Interviewer: The target is barrier-to-autointegration factor-like protein from Heterocephalus glaber: MVTLGGPGGTKDMEPMSPGLRAFLSEPMGEKDVCWVDGVSRELAVNLVAKGFSKAYILLGQFLLMHKDEDEFQKWLIDCCGATECEARRSTTCLKEWCTCFL

The starting design is a nanobody, numbered sequentially along its chain: QVQLQESGGGLVQAGGSLRLSCAASGRTSSIAAIAWFRQTPGKEREFVAAIVFSTDVTLYADSVKGRLTISRGNAKNTVSLQMNVLKPDDTAVYYCAANVRDGGGLRKYWGQGTQVTVSS

The two are predicted to dock like this:
Amino acid sequence: MVTLGGPGGTKDMEPMSPGLRAFLSEPMGEKDVCWVDGVSRELAVNLVAKGFSKAYILLGQFLLMHKDEDEFQKWLIDCCGATECEARRSTTCLKEWCTCFL
Amino acid sequence: QVQLQESGGGLVQAGGSLRLSCAASGRTSSIAAIAWFRQTPGKEREFVAAIVFSTDVTLYADSVKGRLTISRGNAKNTVSLQMNVLKPDDTAVYYCAANVRDGGGLRKYWGQGTQVTVSS
Repeated sequence: MVTLGGPGGTKDMEPMSPGLRAFLSEPMGEKDVCWVDGVSRELAVNLVAKGFSKAYILLGQFLLMHKDEDEFQKWLIDCCGATECEARRSTTCLKEWCTCFL
Repeated sequence: QVQLQESGGGLVQAGGSLRLSCAASGRTSSIAAIAWFRQTPGKEREFVAAIVFSTDVTLYADSVKGRLTISRGNAKNTVSLQMNVLKPDDTAVYYCAANVRDGGGLRKYWGQGTQVTVSS
């Protein structure tokens, strides 16, 4: 179950952000949505207000959208008030989690 | 369609306390959350704290955790920010903002701000 970001394996990939590495290093469990890399406190307020208080709930939305990165990013921006940067990073975070664990 | 009015700012010595208030008026039934932001001259606005109305869940910036407390106020559609153990670094204009449900998304409305000055 070692992640793709292992020391010797990262030279063929873009550098993994510290937040992404942290998210992938532990079970998702009952972690709050702000643990998803790219979800700022401001975006987290909006997500919680829409019922997305836990990381696994936001993952559920991504999965319901068939892991469509463009549609998920658009939904985050249009409906949750995410910036483009937040949308891209959080989508990448959930995508990488899915690659590692699904 | 939502107007916000901040109050409670002022001058306080380091280590002191202030209580800010944000009163919402207009079409307030659709407010999902109220948040506080702050801004110093020459810097971008910074998130401080928020409360989600449906659940009373609160969120805080790391820089203020343990010192500031956001809560629903006594008056309807009022939110308070209790500020304790204030530091000179807390000097800023404090803005409240409301995230209001609008269709399937959220629209943000801003107050005019209240100055907080913490002297050493």

How does it sit?

Designer: Every structure and binding effect here is computed rather than measured. The nanobody covers a helical stretch of the target, from Arg41 to Lys50. Its framework residues Phe37 and Phe47 lie against Glu42, with Phe47 also meeting Arg41 and Val45. In CDR2, Ala50, Val52, Val57 and Leu59 cover the target's nonpolar Ala44, Val45, Val48 and Ala49.

The binder's Asp62 and Lys108 form salt bridges with Arg41 and Glu42 respectively, and its Tyr60 backbone hydrogen-bonds to Arg41. In CDR3, Asn99 hydrogen-bonds to the target's Asn46, Leu106 rests against that same residue, and the Gly104 backbone bonds to Lys50.

Interviewer: Might a mutant with alanine in place of the binder's Gly105 be expected to bind more poorly?

Designer: No, it is predicted to bind better, and becomes the template, our best design so far. Glycine grazes the target's Cys79, and alanine grazes Asp78 too. With so little contact, the gain may come from steadying CDR3, since alanine restricts the backbone more.

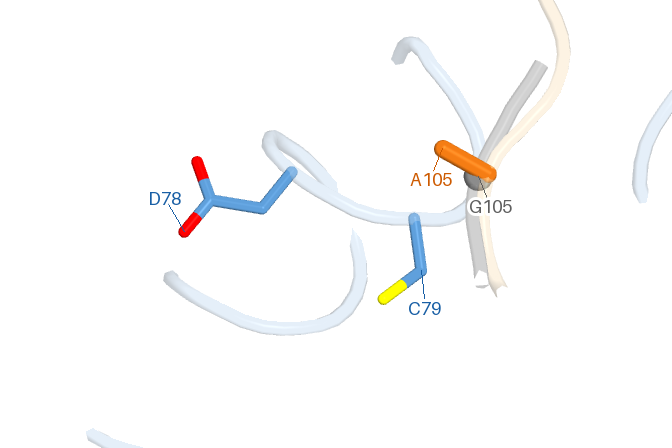
Alanine in place of Gly105 near Asp78 and Cys79, with the old residue gray, the new one orange and the target's residues blue. Dashes in these pictures mark polar contacts in a single prediction; a bond that most other predictions lack is treated as absent in the text.

Interviewer: Does methionine in place of Ala105 push predicted affinity up or down?

Designer: Down, so alanine stays. Methionine only brushes the same target residues, Asp78 and Cys79. Its long, flexible chain apparently finds nowhere to settle.

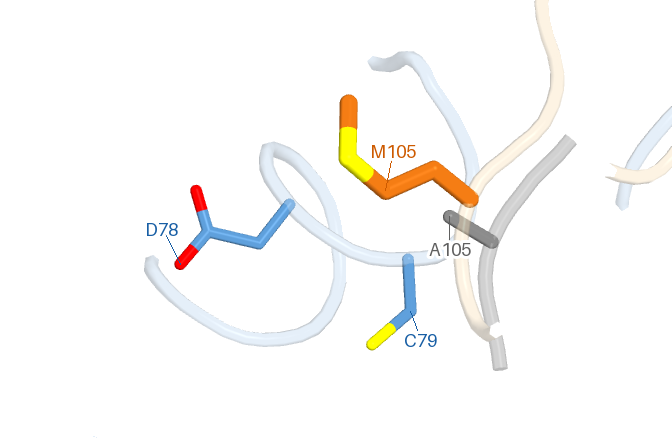
Methionine in place of Ala105, beside the target's Asp78 and Cys79.

Interviewer: Would ordering lysine in place of Leu59 give me a better binder?

Designer: No, a far worse one is predicted. Leucine covers the target's Ala44 and Val45, whereas the mutant has no reliable modelled pose. A charge probably sits badly on that nonpolar surface, particularly near the target's positive Arg41.

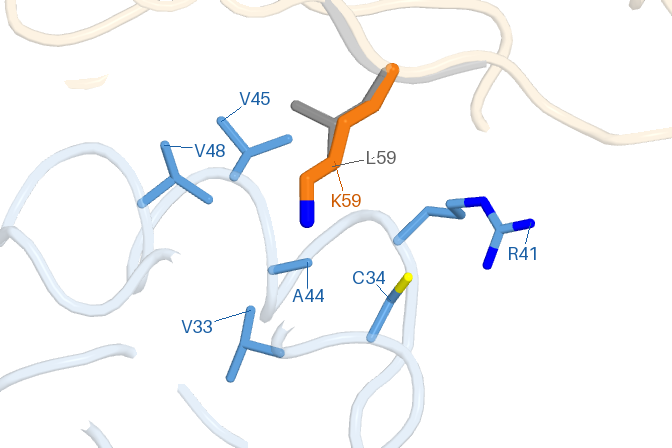
Lysine in place of Leu59, overlaid on the template's pose, with the target's Arg41, Ala44, Val45 and Val48.

Interviewer: Describe how a mutant with glycine in place of Ala33 compares with the template.

Designer: It is expected to bind much more weakly. This CDR1 alanine only skims the target's Val45, yet with glycine the binder cannot be placed with confidence. So small a contact hardly explains the loss; perhaps the methyl group supports the nanobody's own shape.

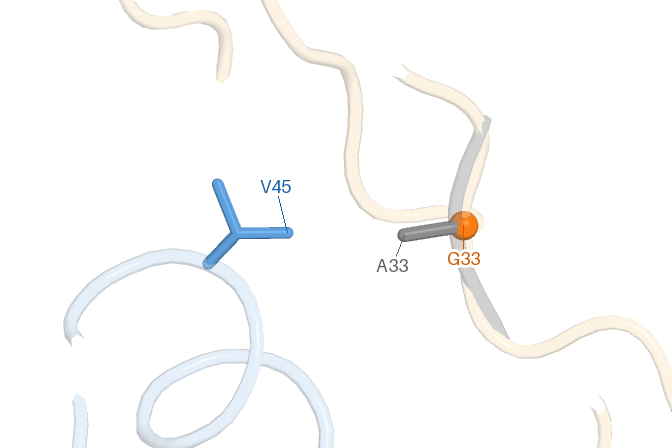
Glycine in place of Ala33, overlaid on the template's pose, near the target's Val45.

Interviewer: Characterise the effect of methionine in place of Val52.

Designer: Very unfavourable: predicted binding suffers badly. Valine fits against the target's Val48 and Ala49, while methionine yields no dependable pose. Both are nonpolar, so I suspect the longer chain crowds a snug spot.

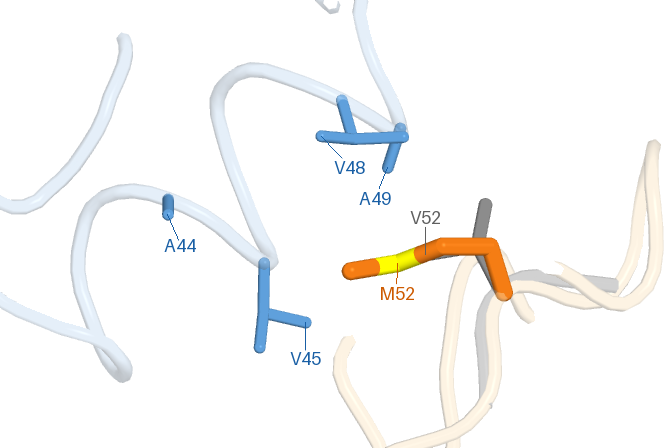
Methionine in place of Val52, overlaid on the template's pose, with the target's Ala44, Val45, Val48 and Ala49.

Interviewer: What is the net effect of tyrosine in place of Leu106?

Designer: A net loss in predicted binding. In the template, leucine lies against the target's Asn46 and Lys50. Tyrosine keeps both contacts and adds a hydrogen bond to the Asn46 backbone. The contacts don't explain the loss, though that bond may not repay the cost of taking a hydroxyl out of water.

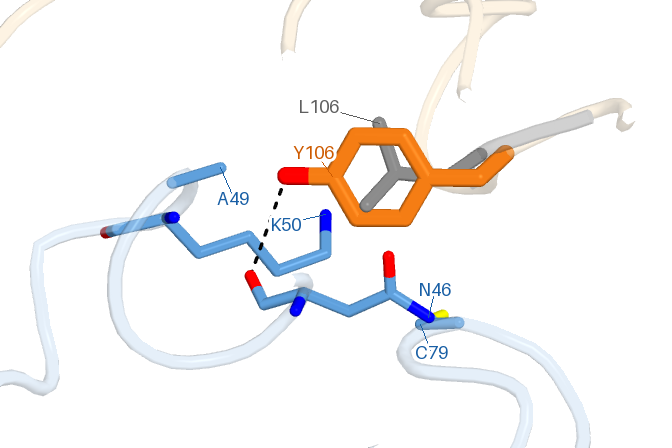
Tyrosine in place of Leu106, among the target's Asn46, Ala49, Lys50 and Cys79.

Interviewer: Might asparagine in place of Leu106 be expected to bind more poorly?

Designer: Yes, far poorer binding is expected, and the pose becomes uncertain. Asparagine is close to leucine in shape but polar. That suggests the target's Asn46 and Lys50, despite their polar tips, want a nonpolar neighbour along their carbon stems.

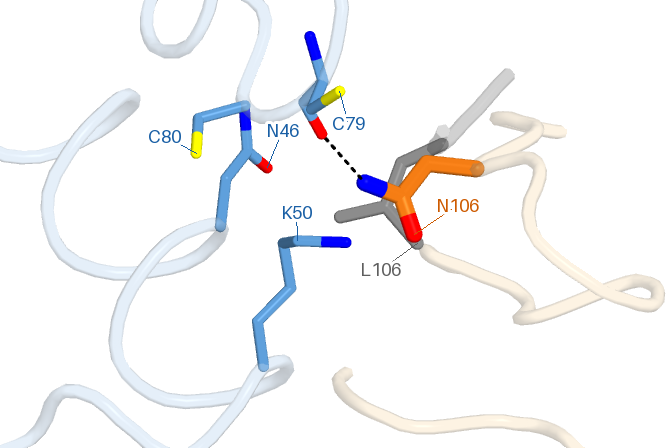
Asparagine in place of Leu106, with the target's Asn46, Lys50, Cys79 and Cys80.

Interviewer: Your opinion on threonine in place of Leu106: up or down?

Designer: Sharply down, by prediction, with no trustworthy pose. Threonine is shorter and partly polar, so it probably cannot reproduce leucine's fit against the target's Asn46 and Lys50.

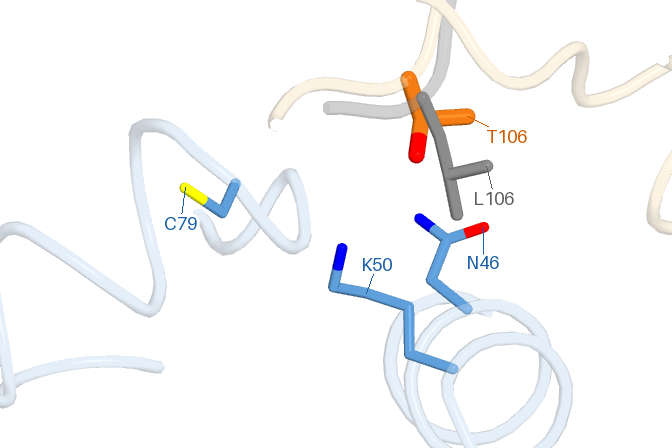
Threonine in place of Leu106, overlaid on the template's pose, near the target's Asn46, Lys50 and Cys79.

Interviewer: Would ordering valine in place of Leu106 get me a better binder?

Designer: No, it is predicted to be much worse, and its placement is unresolved. Valine is nonpolar but a carbon shorter, and it branches next to the backbone. Reach toward the target's Asn46 and Lys50 seems to matter too.

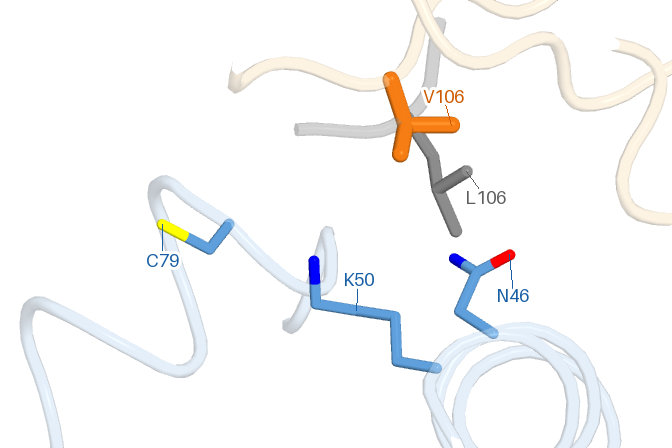
Valine in place of Leu106, overlaid on the template's pose, near the target's Asn46, Lys50 and Cys79.

Interviewer: How does a mutant with glycine in place of Leu106 compare with the template?

Designer: Its computed binding is far weaker, again without a convincing pose, so leucine stays. Glycine leaves no side chain to meet the target's Asn46 and Lys50, and may also loosen the loop.

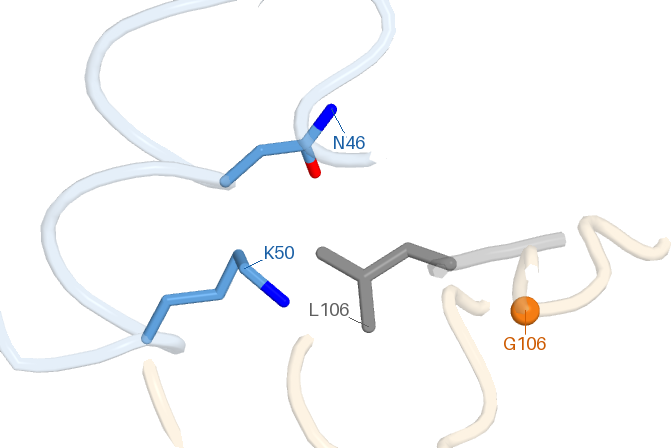
Glycine in place of Leu106, overlaid on the template's pose, with the target's Asn46 and Lys50.

Interviewer: How would you characterise aspartate in place of Gly104?

Designer: Favourable: predicted binding improves, and this mutant becomes the template. The backbone hydrogen bond to the target's Lys50 persists, and no salt bridge appears. Aspartate might attract the lysine from a distance or simply restrain the loop; the contacts don't say which.

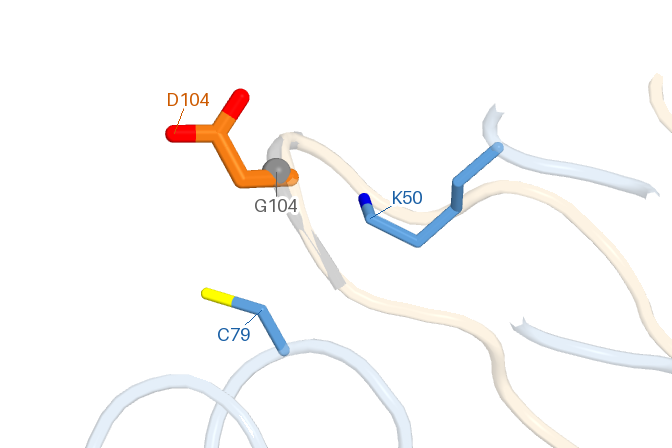
Aspartate in place of Gly104, near the target's Lys50 and Cys79.

Interviewer: What is the net effect of phenylalanine in place of Leu106?

Designer: A net gain in predicted binding, so the template takes this swap too. The ring keeps leucine's contacts with the target's Asn46 and Lys50 and extends to Ala49, plausibly covering more of the helix. Tyrosine's hydroxyl now looks like its drawback, although that comparison was made without Asp104.

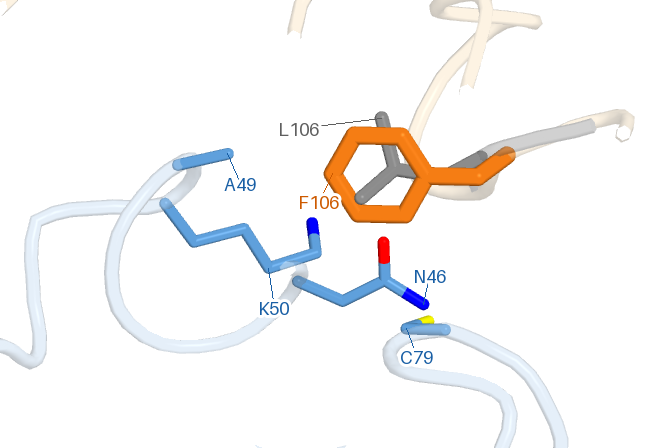
Phenylalanine in place of Leu106, among the target's Asn46, Ala49, Lys50 and Cys79.

Interviewer: Might tyrosine in place of Asn99 be expected to weaken binding?

Designer: Yes, poorer binding is expected. Asparagine hydrogen-bonds to the target's Asn46, whereas tyrosine presses against Val45 and Asn46 without that bond. The added surface apparently doesn't make up for it.

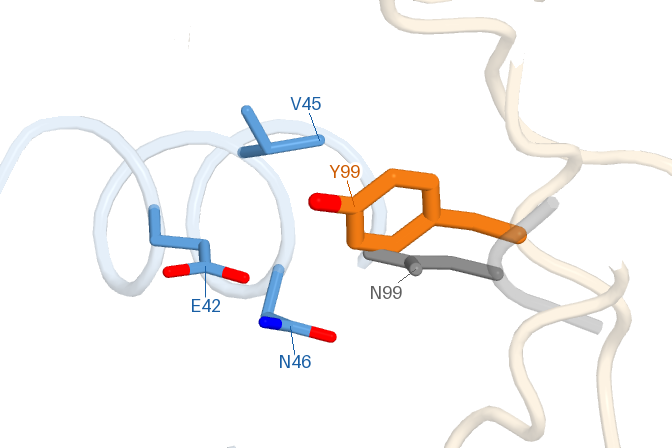
Tyrosine in place of Asn99, with the target's Glu42, Val45 and Asn46.

Interviewer: Does alanine in place of Asn99 move predicted affinity up or down?

Designer: Down, and asparagine stays. Alanine makes only glancing contact with the target's Asn46. A large and a small replacement both lose the hydrogen bond and both fare worse, which suggests the bond itself matters.

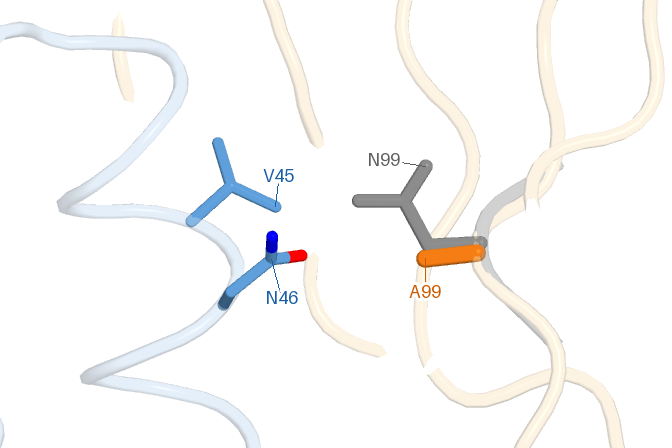
Alanine in place of Asn99, near the target's Val45 and Asn46.

Interviewer: Would ordering asparagine in place of Asp104 give me a better binder?

Designer: No, a roughly equivalent one is predicted, and the template keeps aspartate. Both make the backbone hydrogen bond to the target's Lys50. Since the neutral residue does about as well, aspartate's advantage over glycine probably owes more to loop shape than to charge.

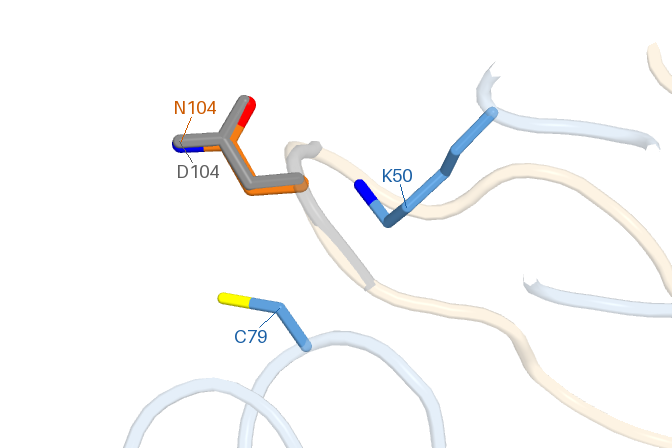
Asparagine in place of Asp104, near the target's Lys50 and Cys79.

Interviewer: Describe a mutant with threonine in place of Phe106, relative to the template.

Designer: It is modelled to bind much more weakly. The ring's firm contact with the target's Asn46, Ala49 and Lys50 gives way to faint touches on Asn46, Lys50 and Cys79. The template's hydrogen bond from binder Arg101 to the Ala49 backbone also disappears, so the ring may help position the rest of CDR3.

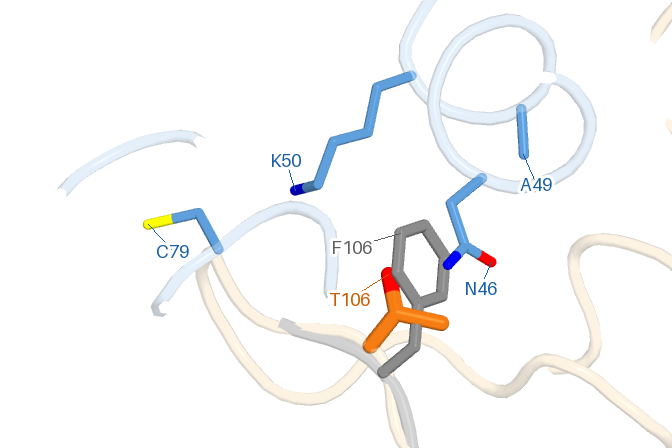
Threonine in place of Phe106, with the target's Asn46, Ala49, Lys50 and Cys79.

Interviewer: Characterise the effect of leucine in place of Ala105.

Designer: Unfavourable: predicted binding suffers, and alanine remains. Leucine still only grazes the target's Asp78 and Cys79. As with methionine, the extra bulk seems to find no pocket.

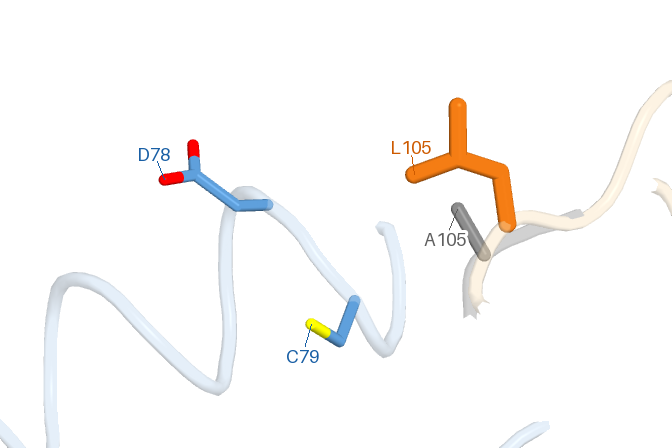
Leucine in place of Ala105, beside the target's Asp78 and Cys79.

Interviewer: Which design is best overall?

Designer: The one carrying Asp104, Ala105 and Phe106, all in CDR3. It has a confidently modelled interface and is predicted to bind far better than the start.

Its sequence is: QVQLQESGGGLVQAGGSLRLSCAASGRTSSIAAIAWFRQTPGKEREFVAAIVFSTDVTLYADSVKGRLTISRGNAKNTVSLQMNVLKPDDTAVYYCAANVRDGDAFRKYWGQGTQVTVSS

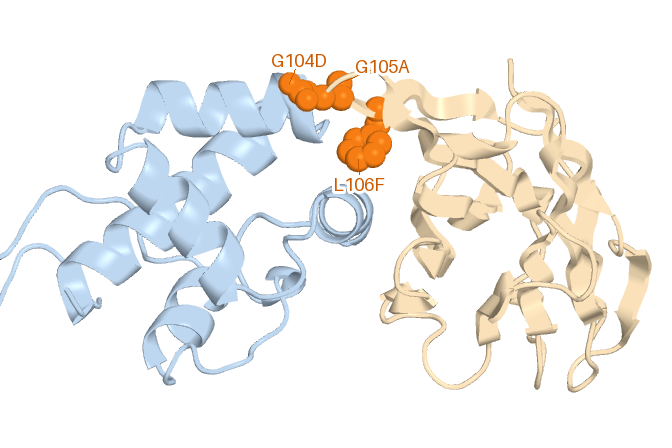
The whole final complex, with the target pale blue, the binder pale orange and the side chains that differ from the start as orange spheres.

Interviewer: So what does this target want from a binder?

Designer: The predictions favor close nonpolar cover for its Ala44, Val45, Val48 and Ala49, including the binder's Val52 and Leu59, with Ala33 retained nearby. The framework phenylalanines and the salt bridges to the target's Arg41 and Glu42 persist in the final design, though no swap probes them.

In CDR3, the predictions favor Asn99 as a hydrogen-bond partner for the target's Asn46, aspartate or asparagine at 104 with its backbone bonded to Lys50, and a small alanine at 105. Position 106 does best with a large, wholly nonpolar side chain against Asn46, Ala49 and Lys50, phenylalanine ahead of leucine. They argue against glycine at 33, a longer chain at 52, a positive charge at 59, losing the hydrogen bond at 99, bulk at 105, and anything short or polar at 106.